The target is the aspartate carbamoyltransferase regulatory chain from Methanopyrus.

Target sequence: MIVALKVKRIEMGTVLDHLPPGTAPQIMRILDIDPTETTLLVAINVESSKMGRKDILKIEGKILSEEEANKVALVAPNATVNIVRDYSVAEKFQVKPPERVEGFLRCPNPNCITNDEREPVDTVFVRESKKPLEYRCRYCERTVREDQIRELIRPS

Starting minibinder: QDDFDDLDLERYNVFFVRFPGYDKVVIVVVPKDVPNVGVEIKPDAFYVYAGDNVYPFPYRRRR

The two are predicted to dock like this:
Amino acid sequence: MIVALKVKRIEMGTVLDHLPPGTAPQIMRILDIDPTETTLLVAINVESSKMGRKDILKIEGKILSEEEANKVALVAPNATVNIVRDYSVAEKFQVKPPERVEGFLRCPNPNCITNDEREPVDTVFVRESKKPLEYRCRYCERTVREDQIRELIRPS
Amino acid sequence: QDDFDDLDLERYNVFFVRFPGYDKVVIVVVPKDVPNVGVEIKPDAFYVYAGDNVYPFPYRRRR
């Protein structure tokens, strides 16, 4: 016997697919999405023919800009963005790592001026490499790899 | 947008999370082959428990 729950189709919004399992919370933080203000569906550790297991985020009422979607590439470099308009997918693309990241990553160098409590400035990271994905701090020149980035996302 | 339009309740645990004082609902979907699934709502975040893992979803900080 099969019992199915029909999930209401969204009129307008964004579906982030092919997220590595466990990454949905960090992606919501990257995108500054507040679950008390946004209708969301979060699928955790669901089956994926592409990845084995994945997370999915469905975000009602918000169309991500290309810049916002590309920030997702910092944590989920193989993610697929589906832009939904009028109850159907209007655009579908894969994320691209941004060239420049400002303000939401902490620099791991404790001597970096961005970690100085007296005069804190926002971090600026510039992409040094796409493969392997690497960024360089504009202030202290410390490089960070893709696998370090999750630990460097600033808590809100 | 065809993923999870028809959720098979024999395959998935589905939770509807509504926060006191807010009108938004979060739908949380976890496959039934993942053990120890639950949702806990706290003032600063909600938590999804799945297997041996805890997934924190913090709210924006308010003052």

All structures here are computed, so every effect on binding is a prediction, not a measurement.

## Mutant 1

Briefly: lysine in place of the binder's Pro31, asparagine in place of Phe46, and binding?

Result: Predicted to impair it greatly. In the parent (the best design so far), Pro31 rests on the target's Asn45 and Val46, and Phe46 on its Pro35. The mutant cannot be placed reliably, perhaps because both nonpolar contacts become polar. The parent stays.

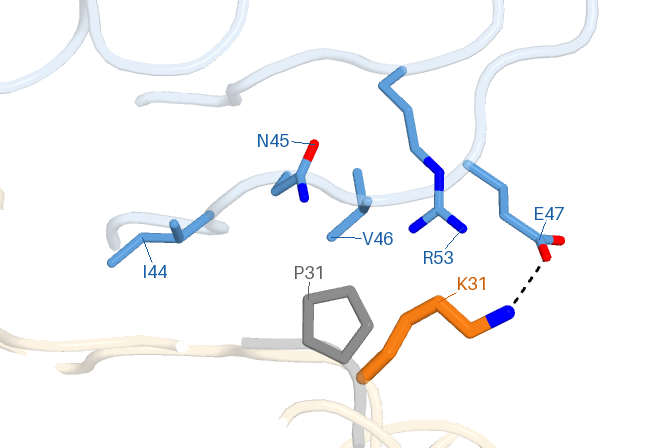
Lysine (orange) in place of Pro31 (gray), near target Asn45 and Val46 (blue). Only one of the repeated predictions is pictured each time, with dashes for its possible hydrogen bonds; the description keeps to bonds found in a majority of the models.

## Mutant 2

Do alanine in place of Leu9 and tyrosine in place of Phe57 strengthen binding?

Result: No, predicted binding weakens. Leu9 packs against target Leu5 and pairs backbones with target Val3, whereas alanine only grazes Leu5. Tyr57 keeps the old ring's contacts, so the shorter loop side chain is the likelier cause. Neither is kept.

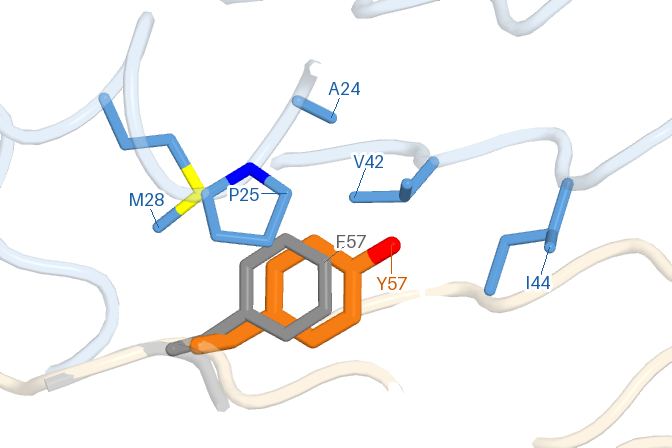
Tyrosine in place of Phe57, by target Pro25, Met28 and Val42.

## Mutant 3

Do tryptophan in place of Lys24, threonine in place of Asp33 and methionine in place of Tyr59 favour binding or disfavour it?

Result: They disfavour it in the model. Trp24 extends its packing to target Thr39, and Met59 retains target Pro35 and Thr36. Thr33 loses the salt bridge to target Arg53, a possible cost, though it also removes a like charge near target Glu47. The parent stays.

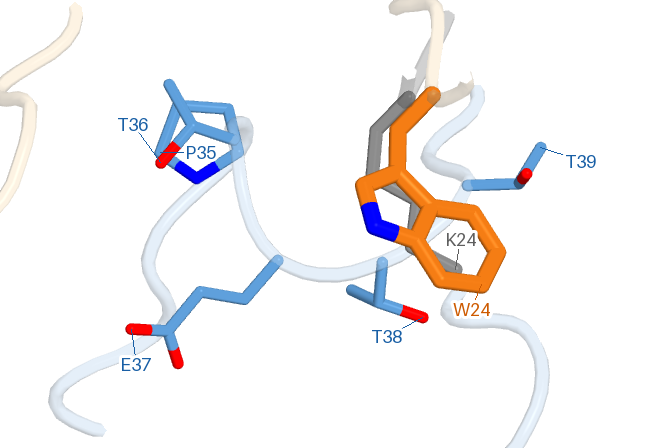
Tryptophan in place of Lys24, along target Thr36 to Thr39.

## Mutant 4

Would tryptophan in place of Val29 and isoleucine in place of Tyr59 leave binding unaffected?

Result: No, binding is expected to drop. Trp29 preserves the strand's backbone hydrogen bonds to target Val42 and Ile44 and reaches target Val7, but Ile59 only brushes target Pro35 and Thr36. Crowding at the strand or looser loop packing could be responsible. Both are discarded.

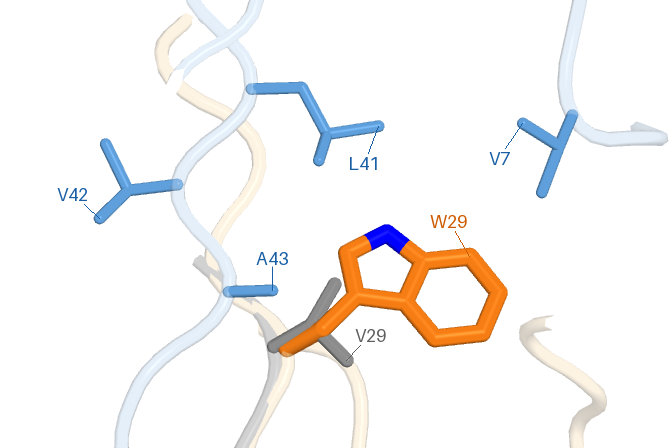
Tryptophan in place of Val29, near target Val7, Leu41 and Ala43.

## Mutant 5

Briefly: isoleucine in place of Phe19, threonine in place of Ile27, and binding?

Result: Predicted to improve it. Ile19 still lies on target Pro35 and Thr36. Thr27, branched like isoleucine and suited to a strand, keeps the packing on target Leu41 and the backbone bonds to Leu40 and Val42. These contacts do not explain the gain. This mutant becomes the parent.

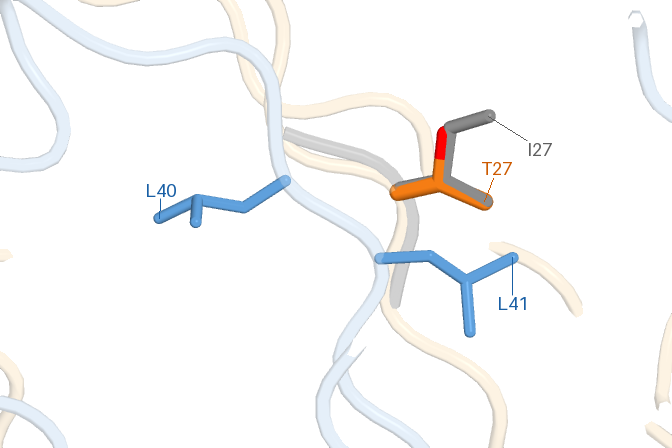
Threonine in place of Ile27, beside target Leu40 and Leu41.

## Mutant 6

Do arginine in place of Lys24 and tryptophan in place of Phe57 strengthen binding?

Result: No, modelled binding gets much weaker. Arg24 adds hydrogen bonds to target Thr36, Glu37 and Thr39, but Trp57 loses target Ile44, and other binder residues slip off target Arg29 and Pro35. The larger ring may fit this nonpolar patch poorly. Neither is kept.

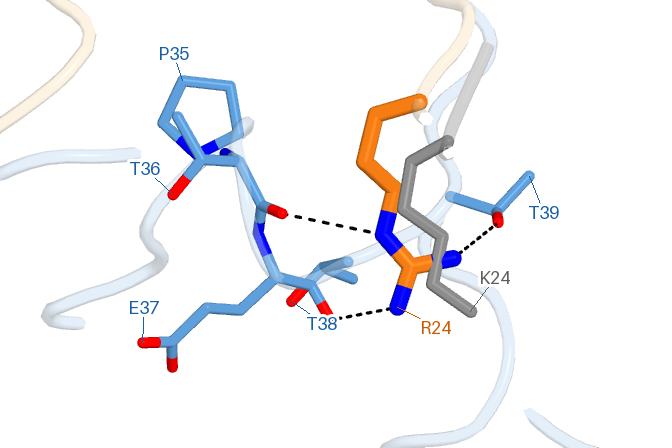
Arginine in place of Lys24, by target Thr36, Glu37 and Thr39.

## Mutant 7

Do tryptophan in place of Pro58 and tryptophan in place of Tyr59 favour binding or disfavour it?

Result: Neither, the model suggests. The new rings cover the same target residues as before, Arg29 from position 58 and Pro35 and Thr36 from 59, so their bulk seems to add little. Elsewhere, binder Asp2 gains hydrogen bonds while its neighbours lose contacts. The parent stays.

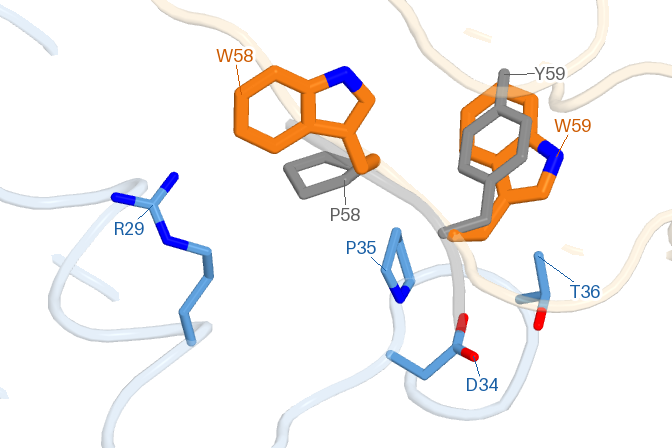
Tryptophans in place of Pro58 and Tyr59, near target Arg29, Pro35 and Thr36.

## Mutant 8

Would glutamine in place of Asp5 leave binding unaffected?

Result: Yes, predicted binding is essentially unchanged. This loop residue keeps its backbone bond to target Val7, which needs no particular side chain, and new packing on target Arg9 brings no evident benefit. Asp5 stays.

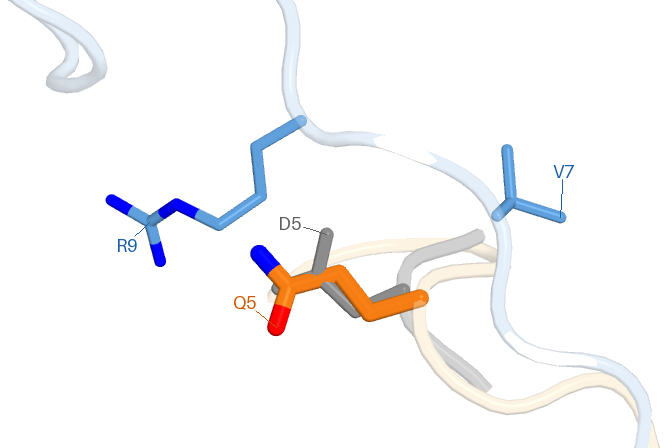
Glutamine in place of Asp5, near target Val7 and Arg9.

## Mutant 9

Briefly: tyrosine in place of Phe4, threonine in place of Val26, lysine in place of Arg60, and binding?

Result: Computed to improve it. Phe4 touches target Ala43 and Ile56, while Tyr4 lies against Val15, Asp17, Ile56 and Asn82, a mixed surface that plausibly suits a ring with a polar tip. Thr26 keeps target Leu40 but loses Pro35, and Lys60 adds a salt bridge to target Asp32. Binder Asp2 also gains hydrogen bonds to target His18 and Ser48. The credit cannot be divided, and all three mutations carry forward.

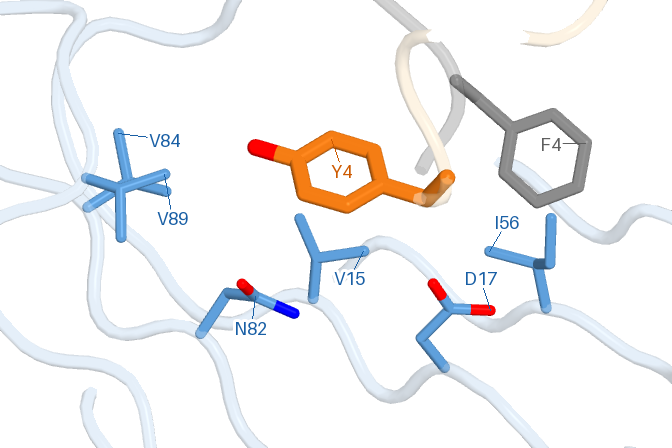
Tyrosine in place of Phe4, near target Val15, Asp17, Ile56 and Asn82, with the old binder overlaid on the new pose.

## Mutant 10

Does glutamate in place of Asp5 strengthen binding?

Result: Yes, predicted binding strengthens. Asp5 skims target Lys6, and Glu5 skims that and Val89, too little to explain the gain. The effect may be indirect, since binder Tyr4 and Leu9 now pack on target Val7. This is the new parent.

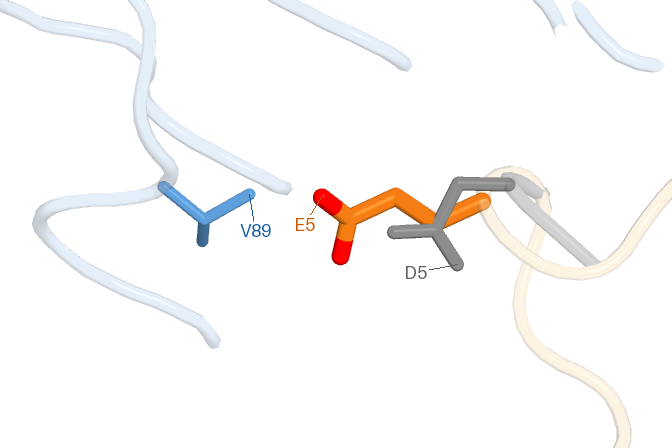
Glutamate in place of Asp5, near target Val89.

## Mutant 11

Do glutamate in place of Tyr4 and glutamate in place of Val25 favour binding or disfavour it?

Result: They are predicted to disfavour it. Glu25 keeps its backbone bond to target Leu40, but Glu4 gives up the ring's packing on target Val7, Val15, Ile56, Asn82 and Val89. A charged side chain probably suits that largely nonpolar site poorly. Both are discarded.

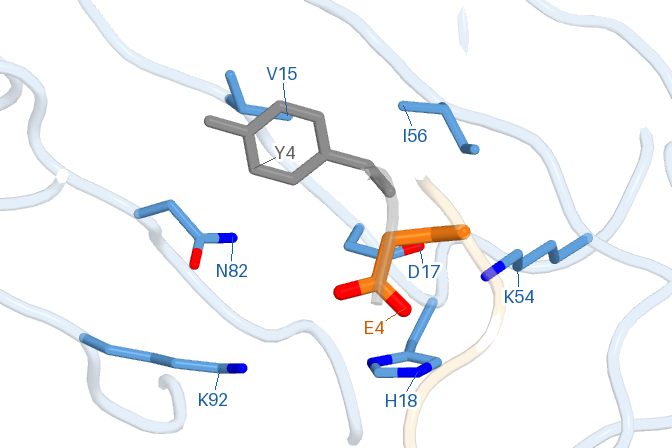
Glutamate in place of Tyr4, with target Val15, Asp17, Ile56 and Lys92.

## Mutant 12

Would glutamate in place of Asp3, phenylalanine in place of Tyr12 and proline in place of Ile19 leave binding unaffected?

Result: No, modelled binding drops. Glu3 trades a salt bridge to target Lys92 for a backbone bond to target Arg9. Phe12, with no hydroxyl, loses the hydrogen bond to target Glu47, and Pro19 loses target Pro35. The pose shifts, and binder Asp2 lets go of target His18 and Ser48. Any of these could matter. The parent stays.

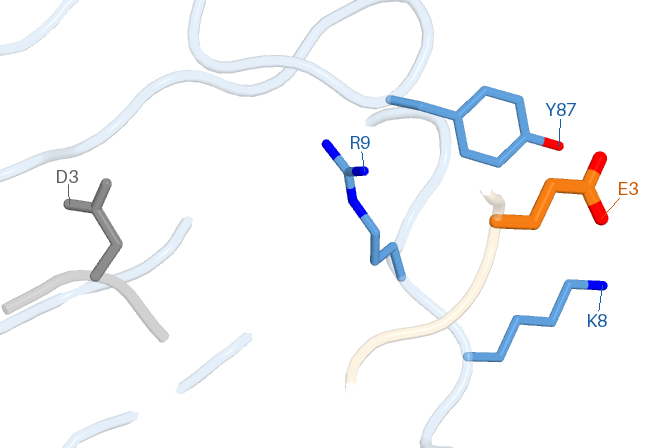
Glutamate in place of Asp3, near target Lys8, Arg9 and Tyr87, with the old binder overlaid on the new pose.

## Mutant 13

Briefly: threonine in place of Asp3, tyrosine in place of Lys60, and binding?

Result: Expected to impair it. The salt bridges to target Lys92 and Asp32 both disappear, with Thr3 making no lasting contact and Tyr60 leaning on target Arg29. Again the pose shifts and binder Asp2 loses hydrogen bonds, hinting that Asp3 helps position this end of the chain. Neither is kept.

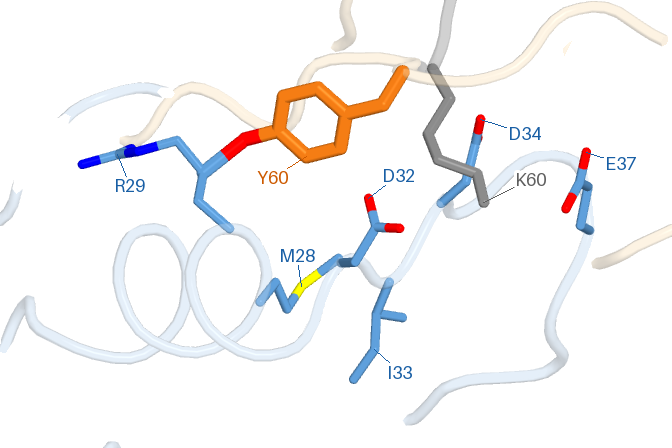
Tyrosine in place of Lys60, near target Arg29, Asp32 and Asp34.

## Mutant 14

Do serine in place of Glu10, serine in place of Val28 and leucine in place of Tyr59 strengthen binding?

Result: No, predicted binding stays about the same. Ser10 still meets target Leu5, and position 28 hardly touches the target either way. Leu59 keeps target Pro35 but loses Thr36, perhaps offset by binder Phe57 gaining target Ala24 and Pro25. The parent stays.

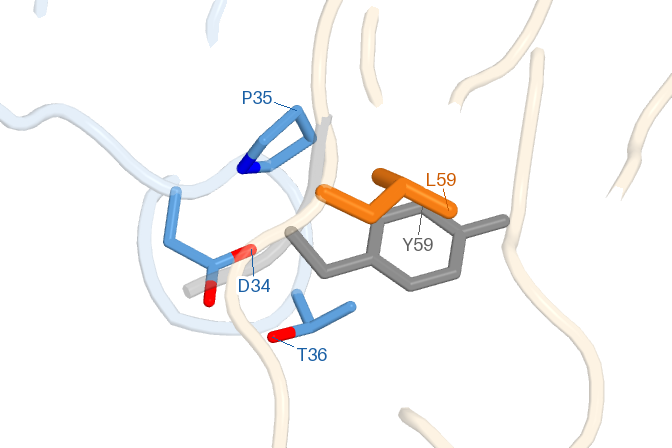
Leucine in place of Tyr59, by target Pro35 and Thr36.

## Mutant 15

Do asparagine in place of Asp6, alanine in place of Leu9 and tryptophan in place of Tyr59 favour binding or disfavour it?

Result: They disfavour it in the prediction. Asn6 loses a backbone bond to target Lys6. Ala9 touches target Val3 to Leu5 but gives up Lys6, Val7 and the backbone pairing with Leu5. Trp59 keeps its contacts and was tolerated in mutant 7, which points toward the other mutations. None is kept.

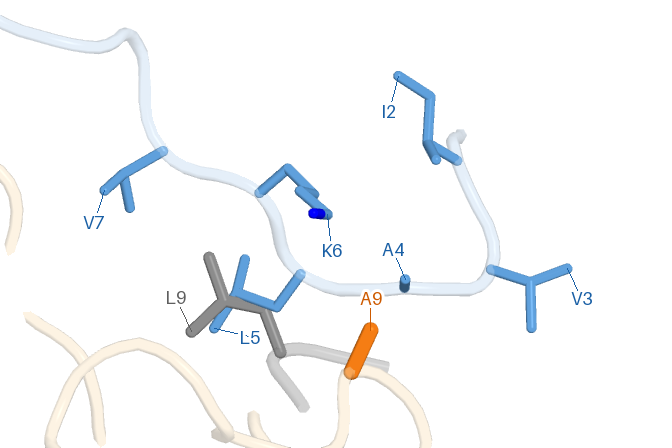
Alanine in place of Leu9, along target Val3 to Val7.

## Mutant 16

Would glycine in place of Lys24 and valine in place of Lys60 leave binding unaffected?

Result: Yes, essentially unaffected in the model. Gly24 exchanges packing on target Thr36 to Thr38 for a backbone bond to Thr36. Val60 loses the salt bridge but still packs on target Asp32 and Asp34, so neither lysine appears essential. The parent stays.

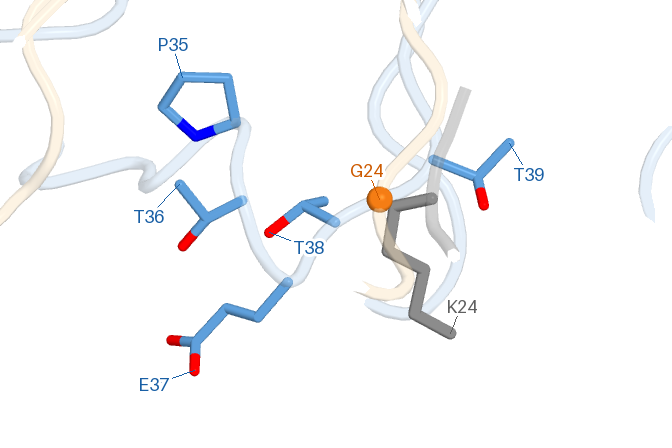
Glycine in place of Lys24, beside target Thr36 to Thr38.

## What the predictions favour

Mutant 10 is the best design, with far better predicted binding than the start. It carries Tyr4, Glu5, Ile19, Thr26, Thr27 and Lys60.

Final sequence: QDDYEDLDLERYNVFFVRIPGYDKVTTVVVPKDVPNVGVEIKPDAFYVYAGDNVYPFPYKRRR

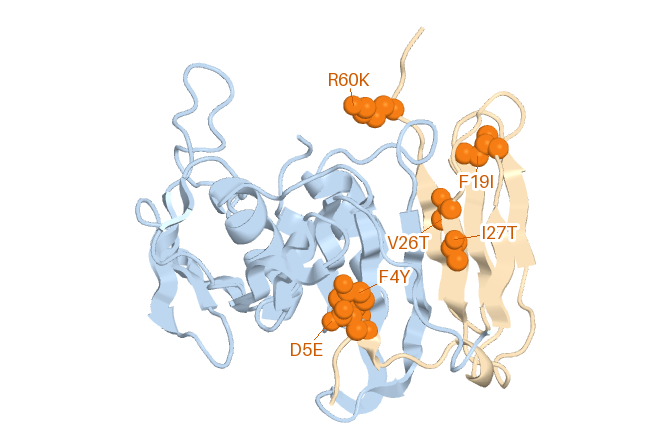
The final complex, target pale blue and binder pale orange, with side chains changed from the start as orange spheres.

The predictions favour a binder whose residues 25 to 29 pair backbones with target Leu40 to Ile44, with compact, branched side chains at 26, 27 and 29. Around that strand, binder Phe57 covers target Met28 and Val42, Tyr55 covers Pro25 and Ile44, Pro31 meets Asn45, and Ile19 and Phe46 rest on Pro35.

Near the binder's N-terminus, they favour tyrosine at 4 against target Val15 and Ile56, glutamate at 5, and leucine at 9 against target Leu5 and Val7. Asp2 and Asp3 pair with target Lys54 and Lys92, and Tyr12 hydrogen-bonds to the backbone of target Glu47. Positions 10, 24, 28 and 58 to 60 tolerate some substitutions.

The models argue against a charge at 4, alanine at 9, replacing Asp3, polar residues at both 31 and 46, and larger rings at 24, 29 or 57. Each was tried only alongside other mutations, so these cautions are inferences.